# Side-chain substitutions in a minibinder against a DUF4180 protein

The surface that the binder covers is formed by two helical stretches and an adjoining loop of a DUF4180 domain-containing protein from Alphaproteobacteria. An 86-residue minibinder meets it mainly with side chains from four strands. All structures here are computed, and every verdict on binding rests on a prediction rather than a measurement.

Target sequence: MKVVELPKSGPLLSTEADAIDVIGSLYGEDADWIAIPVERMASDVWQLKTRLAGLFVQKLLNYRLHPAFIGDLSAEIAASDALRDYVRECNRRRDVLFVPTRAELDALL

Starting binder: GEKIKVTIEVRVFEKNGKKIYLFTFEFEFPDEGEVVEMFVFIDEDGEIEVRYYASNEEDYDEDVIDAAEELVEEFEDEIEEFVKEQ

In silico complex, binder last:
């Protein structure tokens, strides 16, 4: 399992076009997982009615690139039953992971 | 003749001073209810790498994947010519 990690600072990610940019930037890396600090995502991604999270994640999975979102979304989860359920379902399937730290990601892989 | 819908997009990246072209193919198979995306990387020297997945099904249909691969192969000459013209 090869993990590539995005830096915590950089342009905010939200759209399918942003997911394609991530895919292109990983050319030659042969990554299995992309670790994405939650601060790199635009905040409206976590409002699931926007469809941004689902479309962004699915685009990466279509490339067989598995996202792992690193960080604390407890405030967002507390505000949204839909997000809580989405995160639980992702972690149950383990093709998309939400974990607090990179070390916890590494322990699961 | 086929009822398959094809969408093709291209993006250009630079990596280590070299241009990399990413062609994204989306194939919609209405009879199966499947969407297959294929990603074709071609560099400015003409080297090709292809990757693909069935994107909207928990259980994929291998015949749909095979059909999408065949369609991309039919476009390979056009893709190479496009890149050489850039």
């Amino acid at each position: 399992m090869k993990v590539v990690e995005l830096p915590k600072s950089g342009p905010l990610l939200s759209t399918e076009a942003d997911a394609i940019d991530v895919i292109g930037s990983l050319y030659g890396e042969d990554a299995d997982w992309i670790a994405i600090p939650v601060e790199r995502m635009a905040s409206d991604v976590w409002q699931l009615k926007t469809r941004l999270a689902g479309l962004f994640v699915q685009k990466l999975l279509n490339y067989r690139l598995h996202p792992a979102f690193i960080g604390d979304l407890s405030a967002e989860i507390a505000a949204s039953d839909a997000l809580r359920d989405y995160v639980r379902e992702c972690n149950r399937r383990r093709d998309v992971l939400f974990v607090p730290t990179r070390a916890e990601l590494d322990a699961l892989l | 003749g086929e009822k398959i819908k094809v969408t093709i997009e291209v993006r250009v990246f630079e990596k280590n001073g070299k241009k990399i072209y990413l062609f994204t193919f989306e194939f919609e198979f209405p009879d199966e209810g499947e969407v297959v995306e294929m990603f074709v990387f071609i560099d400015e020297d003409g080297e090709i790498e292809v990757r693909y997945y069935a994107s909207n099904e928990e259980d994929y249909d291998e015949d749909v994947i095979d059909a999408a691969e065949e369609l991309v192969e039919e476009f390979e000459d056009e893709i190479e010519e496009f890149v050489k013209e850039q």

One stretch of the target carries A17, I20, D21, I23, G24 and S25, and leads into the loop bearing Y27 and E29. The other carries K59, N62 and Y63. Each candidate is built from, and compared with, the baseline, meaning the best design so far. All substitutions are in the binder.

## The target's Y27 loop and Y63 helix

The first candidate combines K15→P, E49→L and R51→I, and its predicted grip on the target loosens greatly. In the baseline, binder K15 forms a salt bridge with target E29 and hydrogen bonds to the backbone of S25 and Y27. Binder R51 hydrogen-bonds to target Y63, while E49 only grazes target Y27. Proline and isoleucine cannot supply those bonds, which may be why the candidate cannot be placed reliably.

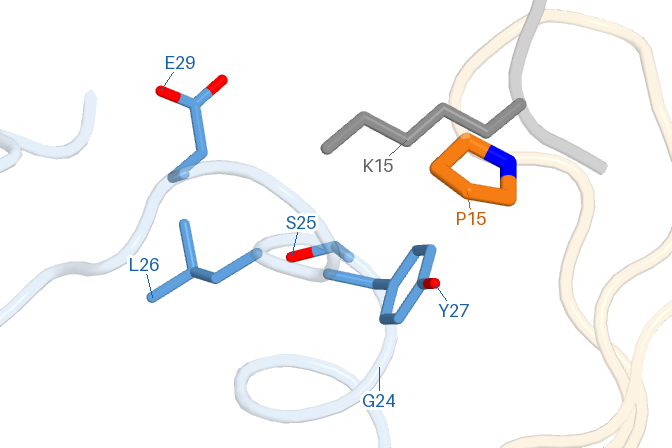
K15→P near target S25, Y27 and E29, with the old side chain in gray, the new one in orange and target residues in blue. Here and below, any dashes link polar atoms that lie close in one sampled model; the text goes by what most predictions agree on, which may be fewer bonds.

For predicted binding, F39→Y with F41→H is detrimental. Both phenylalanines of the binder's third strand lie against target I23 and Y63. Y39 loses I23, whereas H41 keeps its predecessor's neighbors and adds a hydrogen bond to Y63. Binder D43 also gains a hydrogen bond to target Y27, but R11 loses its bond to the backbone of target A17. Added polar contacts seem not to compensate for making this patch less hydrophobic.

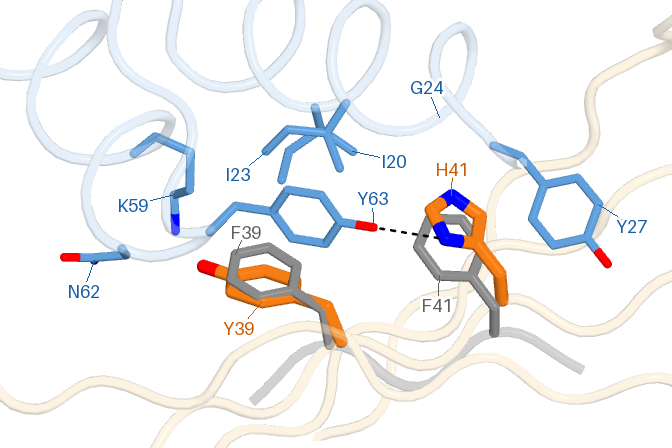
F39→Y and F41→H beside target I23, G24, Y27, N62 and Y63.

With F41→D and Y53→K, the modelled association is far weaker than in the baseline, and no dependable complex emerges. Binder F41 ordinarily sits among target I23, G24, Y27 and Y63, while Y53 rests against target N62, Y63 and R64. Burying an aspartate in the first, largely nonpolar site is probably costly, and a lysine near R64 may add repulsion.

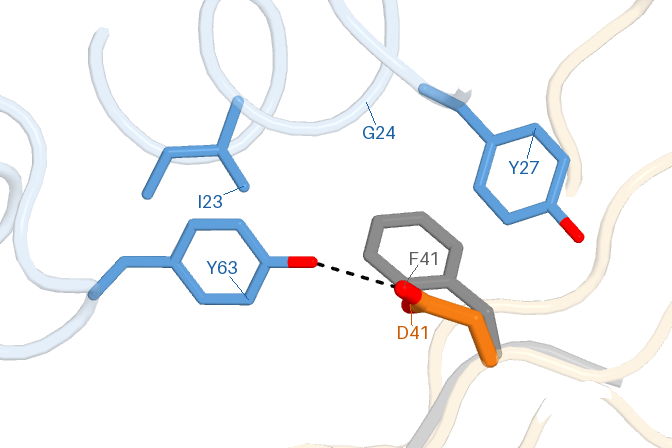
F41→D among target I23, G24, Y27 and Y63.

The next candidate carries I4→V, T24→V, E26→R and Y53→A, and it is the stronger predicted binder. Binder positions 4 and 26 make no persistent contact before or after. V24 settles against target I20, which threonine only brushed, and F39 gains target K59. A53 retains only target N62, giving up the tyrosine's contacts with Y63 and R64, so the large ring appears dispensable. No single substitution can be credited, and all four enter the baseline.

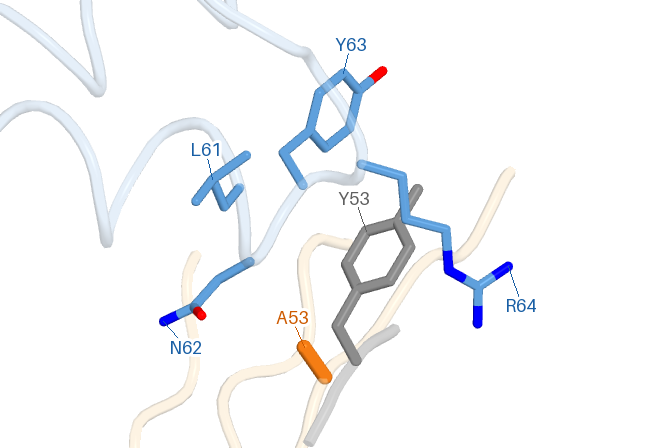
Y53→A next to target N62, Y63 and R64.

## Target D21 and the K59–Y63 patch

Together, F13→M, A53→G and E57→Y sharply lower predicted affinity. Binder F13 covers target D21 and G24, but methionine reaches only G24. G53 scarcely meets target N62, and binder E37 loses its hydrogen bond to that residue. Y57 gains contact with target R64, yet the net result is a loss, perhaps because a flat ring fits the helix better than a flexible chain and glycine loosens the binder's loop.

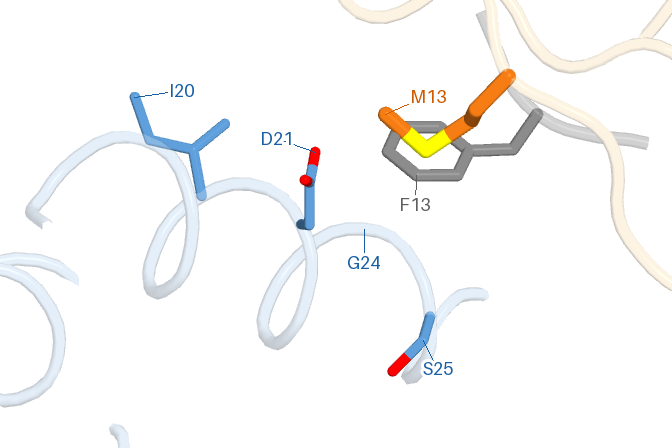
F13→M over target D21 and G24.

For F39→Y, D43→E and E76→L, the affinity prediction is essentially flat, and the baseline stands. Binder Y39 keeps target I23 and Y63 but loses K59 and N62. The longer E43 reaches target Y27 and hydrogen-bonds to it, while L76 stays away from the interface. Gains and losses may cancel here; neither candidate containing Y39 improves on its baseline.

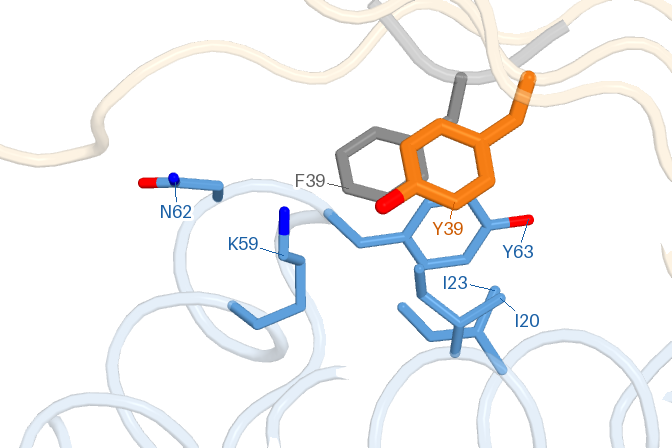
F39→Y beside target I23, K59, N62 and Y63.

The modelled grip of the candidate with R11→V, F13→R, K15→Q and E37→H loosens severely, leaving no trustworthy binding arrangement. In the baseline, binder R11 pairs with target D21 and binder E37 with target K59, so there is a salt bridge to each helix. Removing both, along with the ring at 13 and the charge at 15, plausibly leaves little to orient the binder.

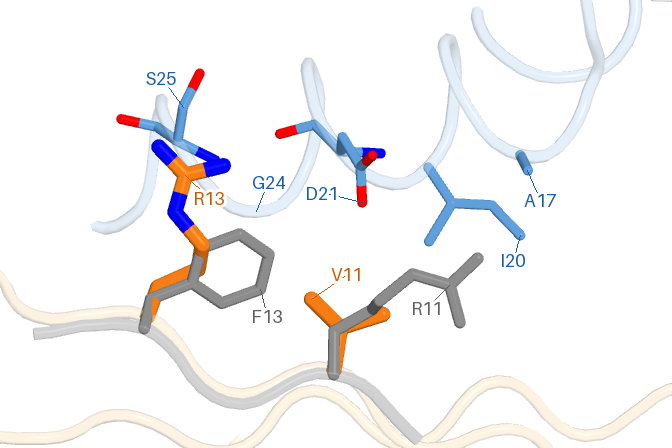
F13→R and R11→V near target A17, I20, D21 and G24, with the candidate laid onto the earlier design's pose.

The pairing of L22→Q with F41→W is detrimental to predicted binding. Binder position 22 is at most a marginal contact in either form. W41 keeps target G24 and Y27 but loses I23 and Y63, and binder F13 comes away from target D21 and G24. The larger ring may prop the surfaces apart, although the polar Q22 could also contribute.

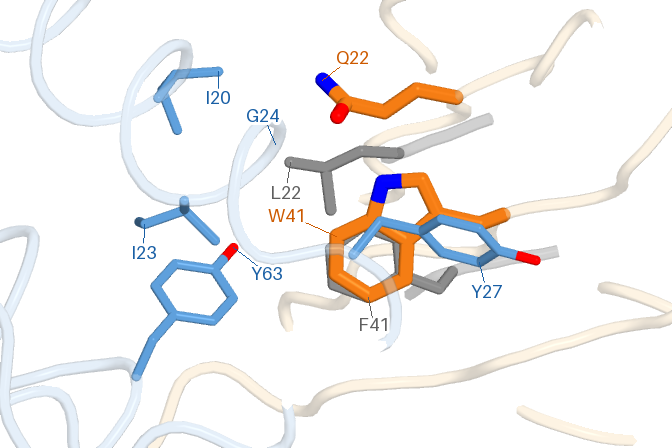
F41→W and L22→Q near target I23, G24, Y27 and Y63.

When E9→M, E37→L and R51→M are combined, the computed attachment is much weaker than the baseline's, and the model settles on no clear position. Binder E9 is peripheral, just skimming target I20. However, leucine cannot reproduce E37's salt bridge to target K59 or its hydrogen bond to N62, and methionine forfeits R51's bond to the backbone of target Y63. Nonpolar bulk seems a poor replacement for these directional interactions.

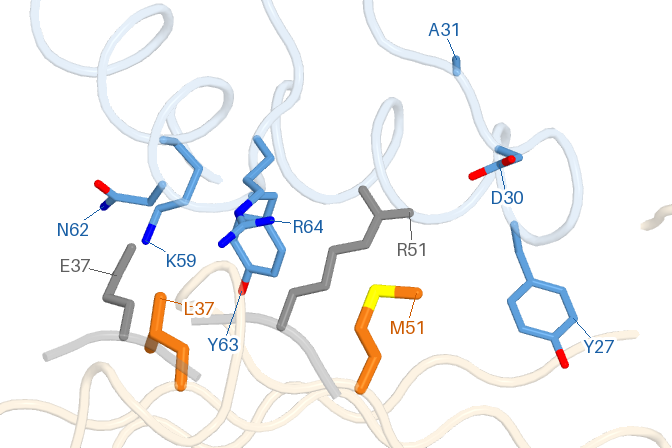
E37→L and R51→M facing target K59, N62 and Y63.

Built from the baseline with I20→V and F39→L, the next candidate is predicted to bind more strongly. Binder V20 stays against target Y27, as isoleucine did. L39 touches only target Y63, whereas phenylalanine also reached I23, K59 and N62. Meanwhile, binder E37 gains a hydrogen bond to Y63, and A53 comes into contact with it. Smaller side chains may let the binder seat better around this tyrosine. Both substitutions are carried forward.

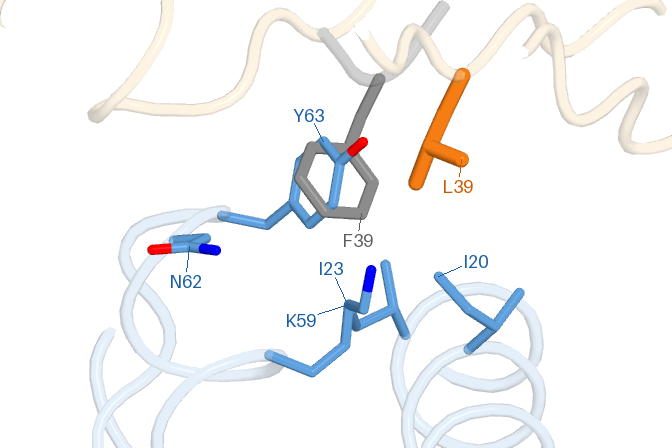
F39→L beside target I23, K59, N62 and Y63.

The effect of E37→F with E49→M is a steep fall in predicted affinity, with no credible docked structure. Baseline E37 bonds to both target K59 and Y63, and E49 leans on target Y27. Phenylalanine might offer the Y63 ring a surface, but it can neither balance the lysine's charge nor form the same hydrogen bond, which is a likely source of the loss.

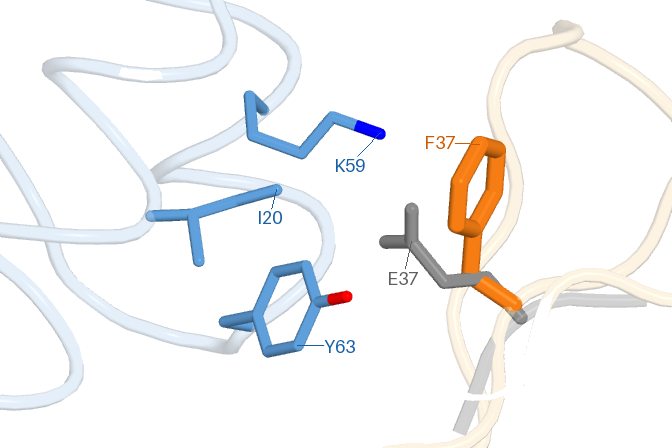
E37→F near target K59 and Y63.

## The target's A17–S25 helix and the rim around Y63

With F13→Y, Y52→L and A53→S, predicted affinity goes up. Binder Y13 preserves the ring's contacts with target D21, G24 and S25 and adds a hydrogen bond to D21, a natural partner for a hydroxyl. Binder R11 regains its bond to the backbone of target A17. L52 gives up a backbone hydrogen bond to target R64, and S53 remains against target Y63. The new hydroxyl bond is an attractive explanation, but it is not tested alone. All three substitutions join the baseline.

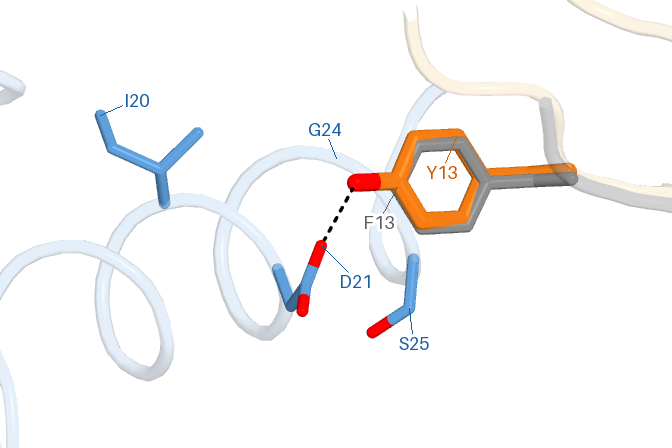
F13→Y over target D21, G24 and S25.

Under Y13→H and S55→G, the predicted grip neither tightens nor loosens appreciably, and the baseline is retained. Binder H13 covers the same target residues, D21, G24 and S25, without the hydrogen bond to D21. Position 55 has no lasting contact in either form. This suggests that a flat ring against the helix matters more than that particular bond.

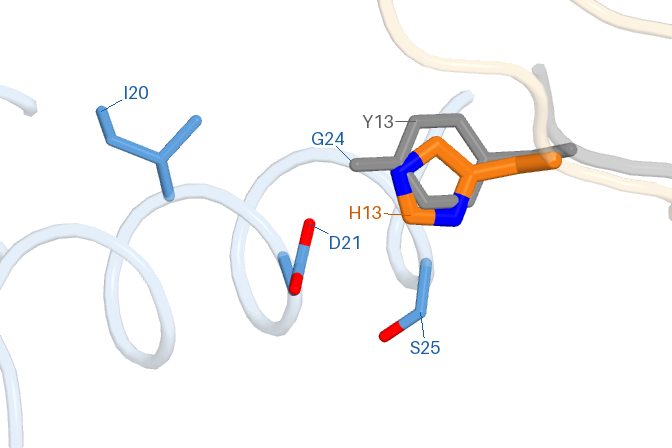
Y13→H over target D21, G24 and S25.

For modelled binding, V24→M with R51→I is unfavorable. Binder M24 makes fuller contact with target I20, and I51 still touches target Y63. The losses lie elsewhere: binder E37 parts from Y63, and E49 from target Y27. Arginine may help to organize these neighboring acidic side chains, or the longer methionine may shift the binder.

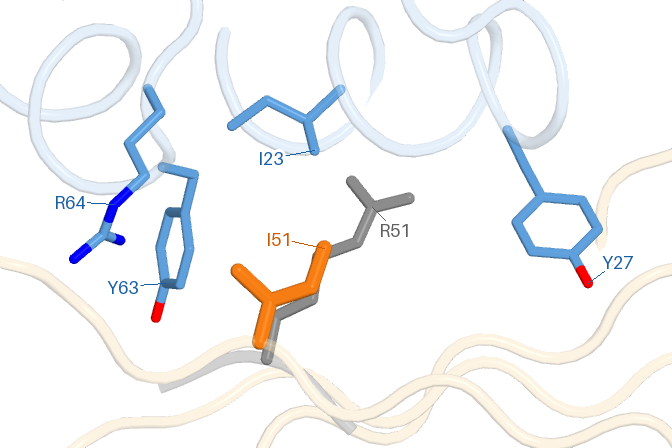
R51→I near target Y27 and Y63.

In the candidate with R11→I, V20→M and L39→I, the predicted interaction is far weaker than in the baseline, and its geometry is unresolved. Binder R11 normally bonds to target D21 and the backbone of A17 while lying along I20; isoleucine could imitate only the nonpolar contact. The other two substitutions reshape side chains against target Y27 and Y63 and may add to the penalty.

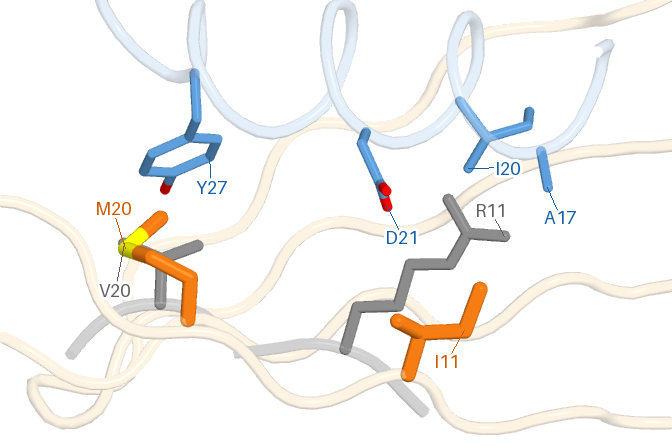
R11→I and V20→M near target A17, I20, D21 and Y27.

Adding R11→E, V24→F, E49→A and S53→Q to the baseline yields a much weaker predicted binder. Binder E11 puts a negative charge beside target D21, replacing a salt bridge with likely repulsion. F24 and Q53 only graze the region of target Y63, although A49 keeps target Y27. Binder E37 also loses its hold on Y63, so both sides of the interface are disturbed.

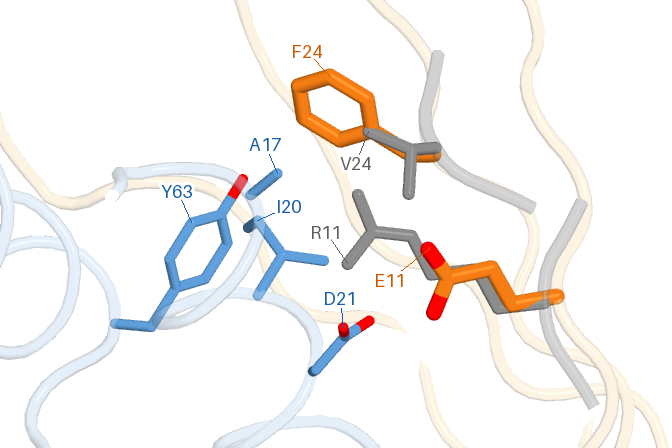
R11→E and V24→F with target A17, I20, D21 and Y63.

## The two helices of the target

The combination of E37→L, M38→Y, L39→F and L52→F lowers predicted affinity substantially. Binder L37 touches target N62 but has no bond to K59 or Y63. Y38 makes no stable contact, F39 recovers target I23, and F52 forms a backbone hydrogen bond to target R64. Since earlier baselines accommodate F39, the missing glutamate is the more probable cause.

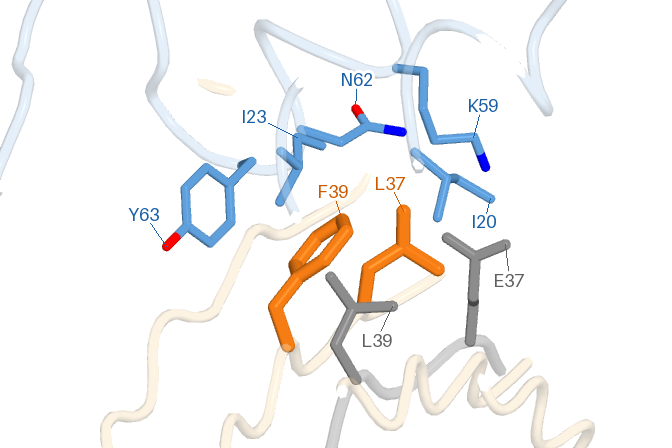
L39→F and E37→L beside target I23, K59, N62 and Y63.

For L22→Y with E37→Y, the affinity prediction drops markedly, and the binder finds no convincing placement. Binder L22 lies just within reach of target I20 and G24, where a tyrosine might cause crowding. At 37, tyrosine can form hydrogen bonds but has no charge to offer target K59. The result fits the other replacements of E37, all of which remove that charge.

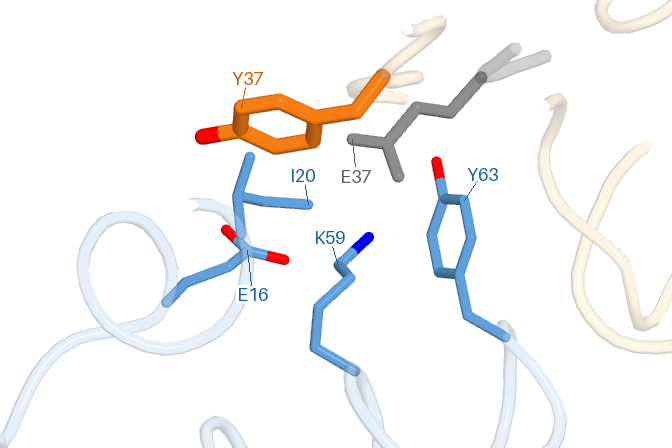
E37→Y near target I20, K59 and Y63.

With R11→F, Y13→R and F41→I, the modelled grip loosens considerably. Binder F11 rests against target A17 and I20 without arginine's polar bonds. R13 takes over the salt bridge to target D21 but abandons G24 and S25, and I41 keeps target Y27 while losing G24. Relocating the positive charge does not rescue this combination, possibly because the rings covering G24 are lost with it.

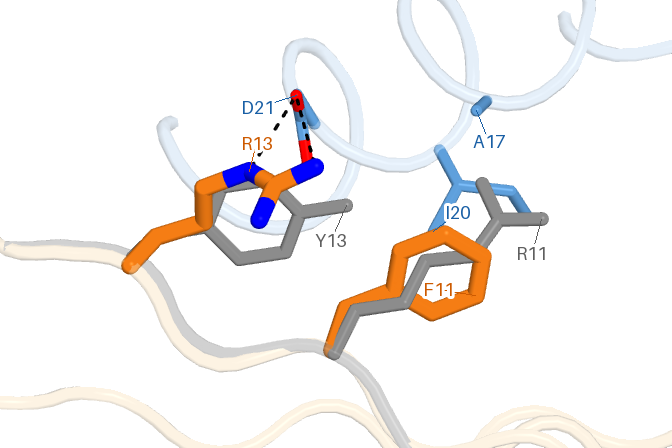
R11→F and Y13→R near target A17, I20 and D21, with the old binder laid onto the new pose.

## What the target wants from a binder

The best design is the baseline established by F13→Y, Y52→L and A53→S. Relative to the start, it carries I4→V, F13→Y, I20→V, T24→V, E26→R, F39→L, Y52→L and Y53→S. It is predicted to bind far better, with a confidently modelled interface.

Final binder: GEKVKVTIEVRVYEKNGKKVYLFVFRFEFPDEGEVVEMLVFIDEDGEIEVRLSASNEEDYDEDVIDAAEELVEEFEDEIEEFVKEQ

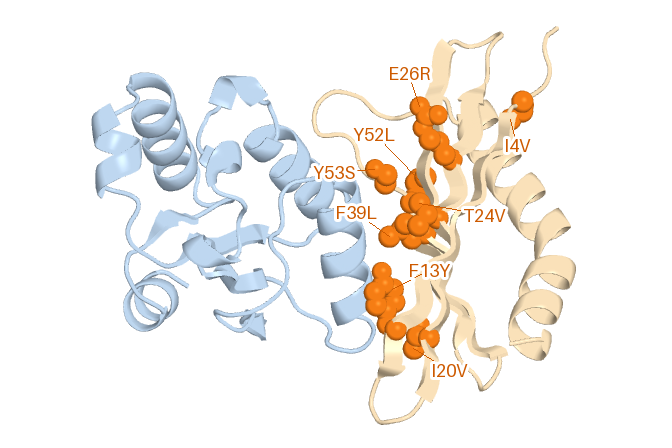
The final complex, with the target in pale blue, the binder in pale orange and side chains that differ from the start as orange spheres.

The predictions favor a charged partner for each target helix: arginine at binder position 11 for target D21, and glutamate at 37 for target K59 and Y63. Every candidate replacing either fares far worse, although always with other substitutions present. More tentatively, they favor keeping binder K15, which pairs with target E29, and R51, which lies against target Y63.

Between these charges, the predictions favor flat rings and modest nonpolar side chains. Tyrosine at binder position 13, or histidine about equally, covers target D21, G24 and S25. Phenylalanine at 41 spans target G24 and Y27, valine at 20 meets Y27, and leucine at 39 meets Y63. A small alanine or serine at 53 suits the rim by target N62 and Y63, where binder A54 also forms a backbone hydrogen bond to N62.

They disfavor an acid at binder position 11, uncharged replacements at 11 or 37, methionine or arginine at 13, and each tested alternative to F41. Additional contacts alone are a poor guide, since several candidates gain them and still lose predicted affinity.